# Fitting a nanobody to an ACT domain-containing protein

A glutamate projects from a helix at this binding site, with a loop and a strand close by. The target is an ACT domain-containing protein from Eubacteriales, and the binder is a nanobody. All structures and binding effects here come from computation rather than measurement.

Target: MKKKEEKLSYYLIEASAVPKVYKKIIETKELLARDPDISIAEAVSRVGLSRSTYYKYKDSIFRFRDIDTKRPVTIHAKLVDRKGVLSGLLQLVSELGANIITINQSIPTDGIALLTLSISTQNLSVSIEELVEKAAVTDGISSFEILQG

Starting binder: QVKLEESGGGSVQTGGSLRLTCAASGRIDSNIIIGWFRQAPGKEREFVSGIFWSSGTAGYADSVKGRFTISRDNAKNTVDLQMNSLKPEDTAIYYCAAQELRFTGTNEKNYEYWGQGTQVTVSS

Numbering is sequential along each chain and follows no antibody scheme. That glutamate, the target's Glu133, initially meets the binder's CDR2 and CDR3 loops. Every mutation is in the binder, and each trial is compared with the baseline, the best design so far.

1. Following I33L, F52W and F103I, how does the binder compare with the start? It is predicted to bind better and becomes the baseline. In CDR2, Trp52 keeps phenylalanine's packing against target Glu133 and Ala136, gives up Val137, and adds a hydrogen bond to the Glu133 backbone. From previously idle positions, CDR1's Leu33 reaches target Val137 and CDR3's Ile103 reaches target Glu145. CDR3 also trades a backbone bond with target Ala136 for bonds with Ile141 and Ser142. No single mutation can take the credit.

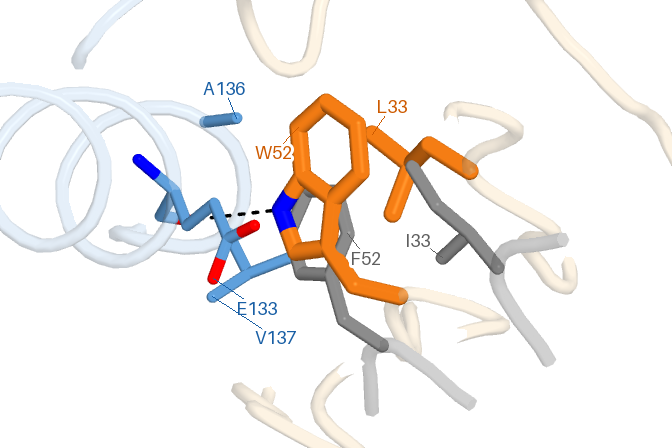
F52W and I33L near target Glu133, Ala136 and Val137, with old side chains gray, new ones orange and target residues blue. Here and below, any dashes link polar atoms that lie close in one sampled model; only those that persist from model to model count as bonds in the text.

2. If W52V and I103F were the only differences from the baseline, would binding stay the same? No, it is predicted to decrease. The small Val52 loses target Ala136 and the hydrogen bond to Glu133, while Phe103 leaves target Glu145. Binder Asn107 also loses its backbone bond with target Ser142.

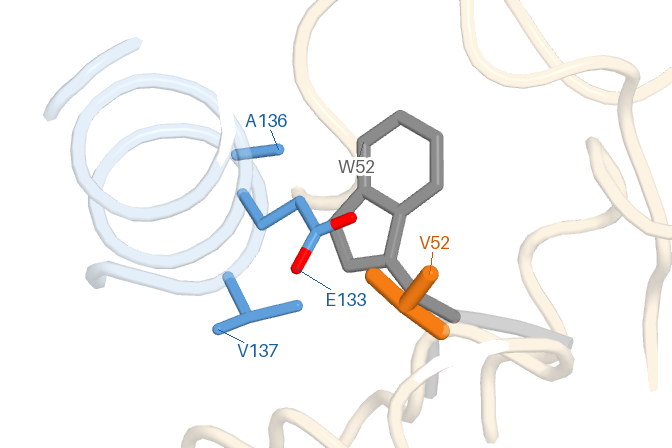
W52V beside target Glu133, Ala136 and Val137.

3. Should N107Q count as a downgrade? Yes, a predicted one. In CDR3, Gln107 still touches and hydrogen-bonds to target Ser142, but the bond between their backbones disappears. The longer side chain may hold the two main chains apart.

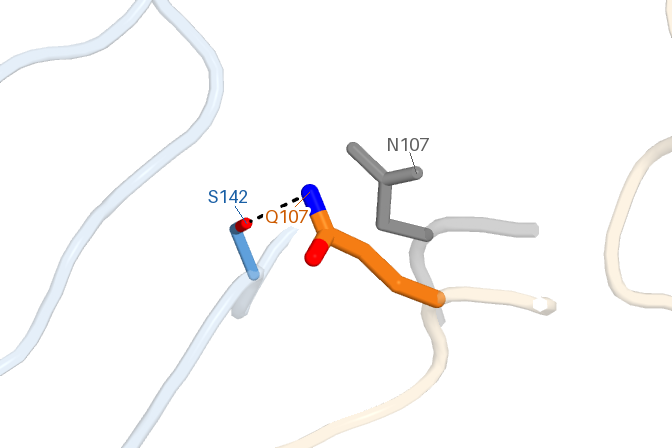
N107Q beside target Ser142.

4. What do W52Y, T104I and N110L do to affinity? They lower it in the model. In CDR3, Ile104 adds packing against target Val132, but Leu110 exchanges a hydrogen bond to the target's Ser142 backbone for contact with Ser143. Tyr52 loses the bond to target Glu133. The added packing may not repay the lost hydrogen bonds.

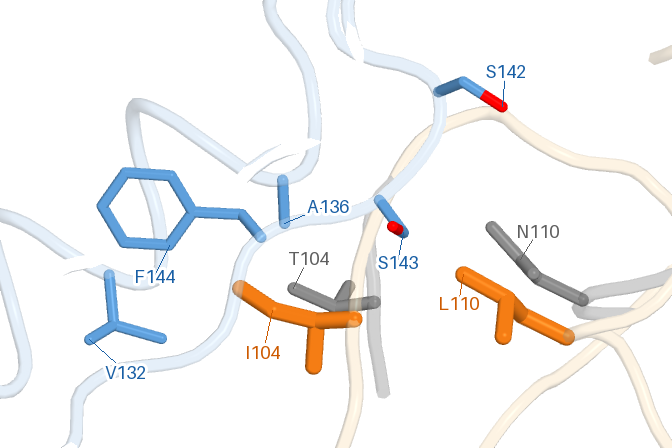
T104I and N110L near target Val132, Ala136, Ser142, Ser143 and Phe144.

5. Are W52H and T57K tolerated without loss of affinity? No, predicted affinity falls sharply, and no reliable complex emerges. In the baseline, CDR2's Trp52 and Thr57 both hydrogen-bond to target Glu133, and Thr57 rests against target Lys134. Histidine offers less surface, and the new lysine may be repelled by the target's.

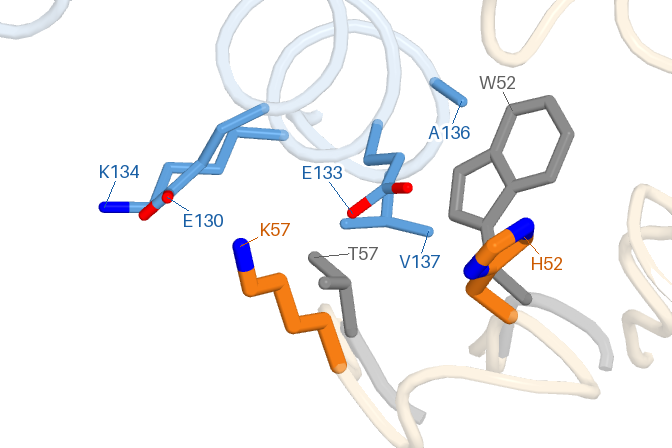
T57K and W52H near target Glu133, Lys134 and Ala136.

6. Is the variant with A58S and T104V a weaker or stronger partner? Stronger, by prediction, and it becomes the baseline. Val104 replaces threonine's hydroxyl with a methyl, retaining contact with target Ala136 and Phe144, including the Phe144 backbone bond, while adding Val132. That nonpolar patch plausibly suits valine. CDR2's Ser58 only grazes target Val137, as alanine does, though it may contribute too.

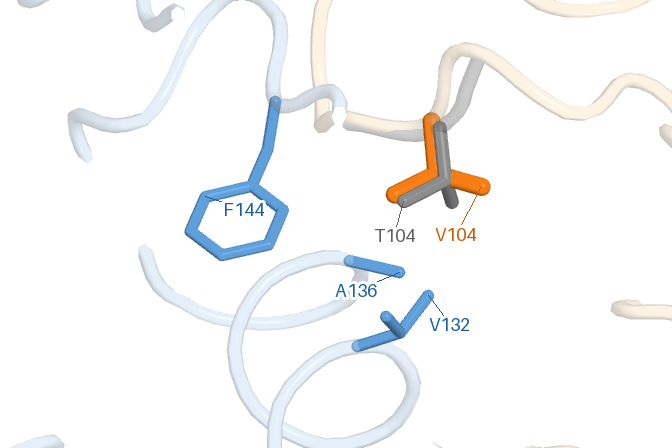
T104V near target Val132, Ala136 and Phe144, with the old binder laid onto the new pose.

7. After V104I and T106R, how does binding compare with the baseline? It is predicted to be far worse, with no dependable placement. The baseline's Thr106, in CDR3, lies against target Val137 and hydrogen-bonds to the Ile141 backbone. Arginine may be too long for this close fit, though the extra bulk of Ile104 could also matter.

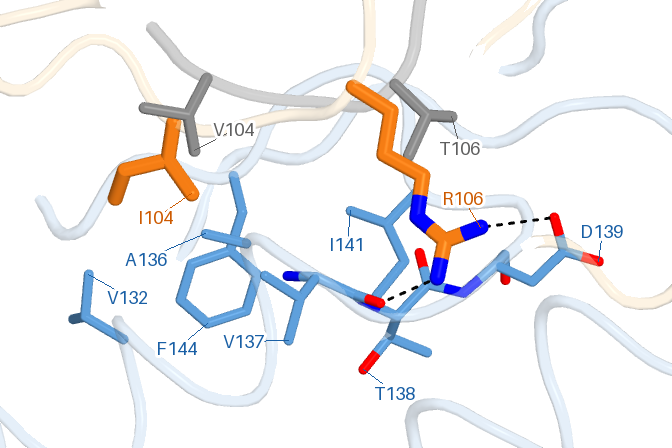
T106R and V104I near target Val132, Val137, Ile141 and Phe144.

8. With only S55R and V104I, would binding remain the same? No, it is predicted to drop steeply, and the pose becomes uncertain. CDR2's Ser55 hydrogen-bonds to target Glu133 in the baseline. Arginine has a complementary charge but may not fit, or Ile104 may crowd the patch around target Phe144.

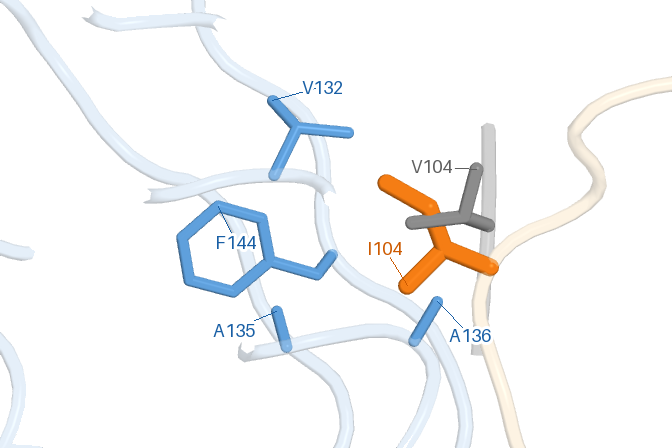
V104I beside target Val132, Ala135, Ala136 and Phe144.

9. Is G59S a step down from the baseline? Yes, a large one in the model, which finds no convincing pose. CDR2's Gly59 only brushes target Val137, so its contacts explain little. There may be no room for a side chain, or the backbone may need glycine's flexibility.

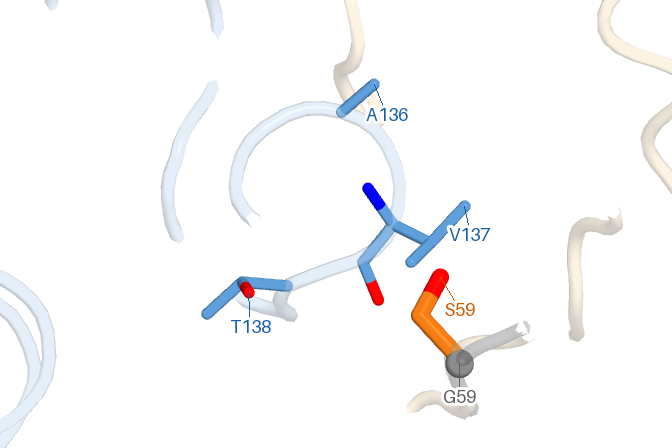
G59S near target Ala136, Val137 and Thr138, with the variant laid onto the earlier pose.

10. What happens to affinity with G59D and V104M? Computed affinity falls greatly, leaving no trustworthy contacts to inspect. Aspartate puts bulk and charge where glycine approaches target Val137, and methionine may overfill valine's place by target Phe144. Given trial 9, losing glycine could be enough.

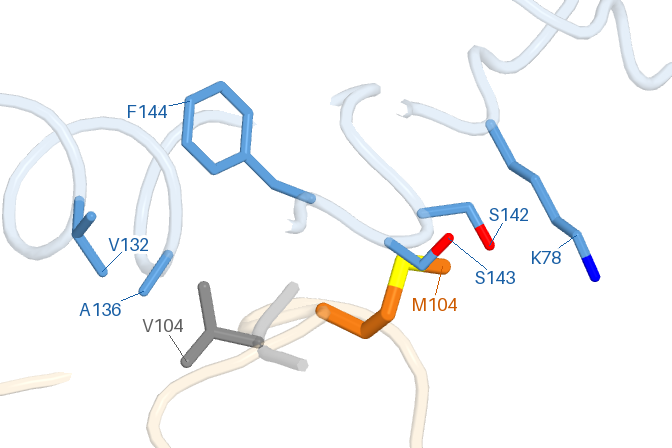
V104M near target Val132, Ala136 and Phe144, overlaid on the earlier pose.

11. Can the binder take R102N and T106Y without losing affinity? No, the predicted loss is large, and its placement is unreliable. In the baseline's CDR3, Arg102 only skims target Phe144, whereas Thr106 bonds closely with target Ile141. A bulky ring might disrupt that pairing, but neither mutation is tested alone.

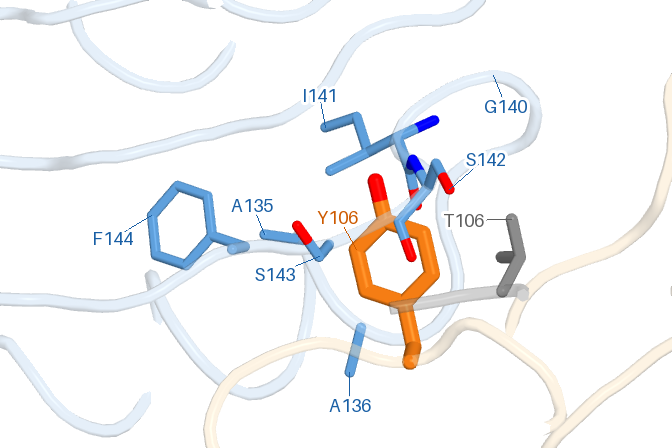
T106Y near target Ala136, Ile141 and Ser142, overlaid on the earlier pose.

12. Do T57Q, S58V and G59M make a weaker or stronger partner? Much weaker, the prediction suggests, with no settled binding mode. All three enlarge CDR2 residues facing the target helix, removing the threonine that bonds to target Glu133 and the glycine beside target Val137. Crowding is a plausible cause.

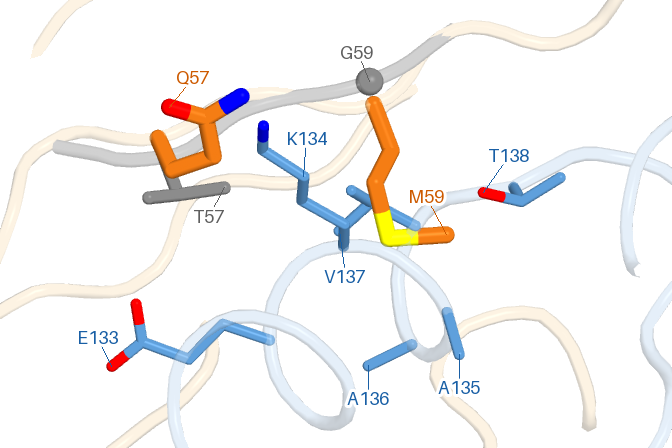
T57Q and G59M near target Glu133, Lys134 and Val137, overlaid on the earlier pose.

13. Following W52H and I103Y, how does the binder compare with the baseline? Its modelled binding is far worse. His52 still touches target Glu133 but loses the hydrogen bond and the contact with Ala136, while Tyr103 leaves target Glu145. Binder Asn107 loses its packing and backbone bond with target Ser142. New contacts along the target helix apparently fail to compensate.

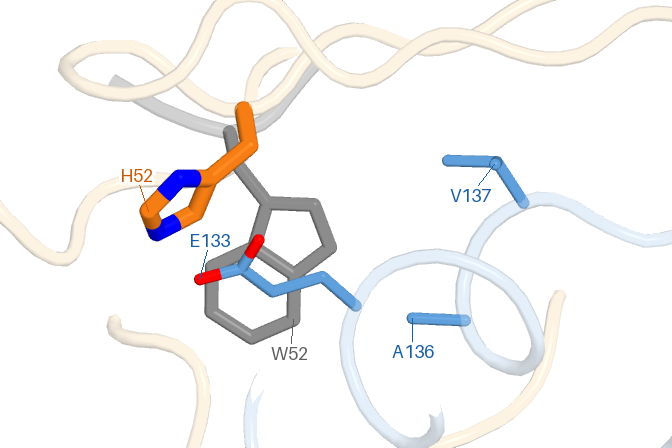
W52H beside target Glu133, Ala136 and Val137.

14. If E100Q were the only change, would binding stay the same? No, it is predicted to increase, giving a new baseline. Neither residue at this CDR3 position steadily touches the target, so contacts do not explain the gain. Removing a negative charge might ease the approach to a site bearing several acidic residues.

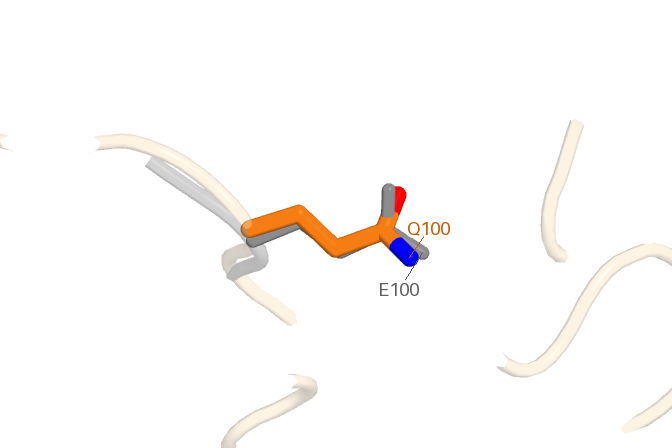
E100Q, with no target residue close enough to draw.

15. Should the variant with L101G and N107S be considered a downgrade? No, it is a predicted upgrade and becomes the baseline. Ser107 gives up asparagine's side-chain hydrogen bond to target Ser142 but keeps the packing and, unlike glutamine, the backbone bond. Binder position 101 has no lasting target contact before or after, so any effect of glycine may come through the shape of CDR3.

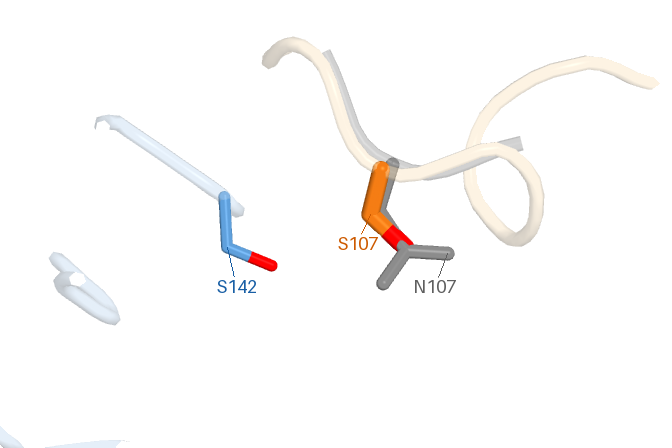
N107S beside target Ser142.

16. What do R102Y and G105Q do to affinity? They lower it greatly in the model. In CDR3, Tyr102 loses arginine's light contact with target Phe144 and Glu145, and Gln105 presses against target Ser143, which glycine only grazes. Binder Thr106 gains contacts, but Val104 stops packing against target Phe144 and Leu33 leaves target Val137. A side chain at 105 may wedge the loop out of position.

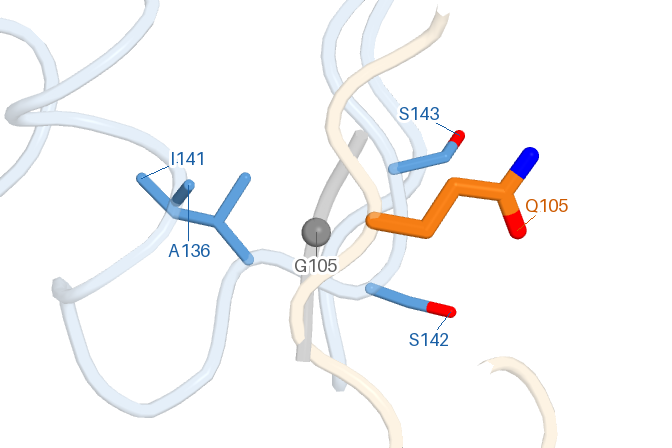
G105Q near target Ala136, Ile141, Ser142 and Ser143.

The best design comes from trial 15 and is predicted to bind far better than the start, with a confidently modelled interface. It carries I33L, F52W, A58S, E100Q, L101G, F103I, T104V and N107S.

Final binder: QVKLEESGGGSVQTGGSLRLTCAASGRIDSNILIGWFRQAPGKEREFVSGIWWSSGTSGYADSVKGRFTISRDNAKNTVDLQMNSLKPEDTAIYYCAAQQGRIVGTSEKNYEYWGQGTQVTVSS

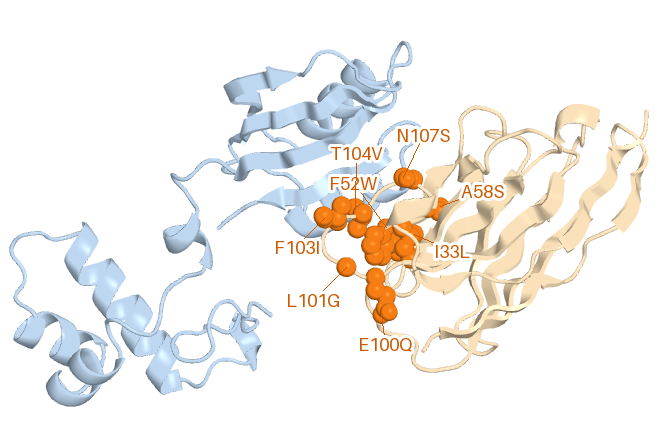
The final complex, with the target pale blue, the binder pale orange and side chains that differ from the start as orange spheres.

The predictions favor a binder that holds the target's helix and strand together. Along the helix, they favor a large, hydrogen-bonding Trp52 and the small hydroxyl side chains of Ser55 and Thr57 around target Glu133, with nonpolar Leu33 and framework Phe47 against target Val137. Along target Ile141 to Phe144, they favor backbone pairing through compact CDR3 residues: nonpolar Val104 and polar Thr106 and Ser107. Beside these, binder Ile103 meets target Glu145 and Asn110 bonds to target Ser142, while neutral glutamine is preferred to glutamate at binder position 100.

The predictions argue against replacing the binder's Gly59 or lengthening its residue 107. Replacing Trp52, restoring an aromatic ring at 103, or adding bulk at 55, 57, 104, 105 or 106 also looks unfavorable, though those changes appear only in combination.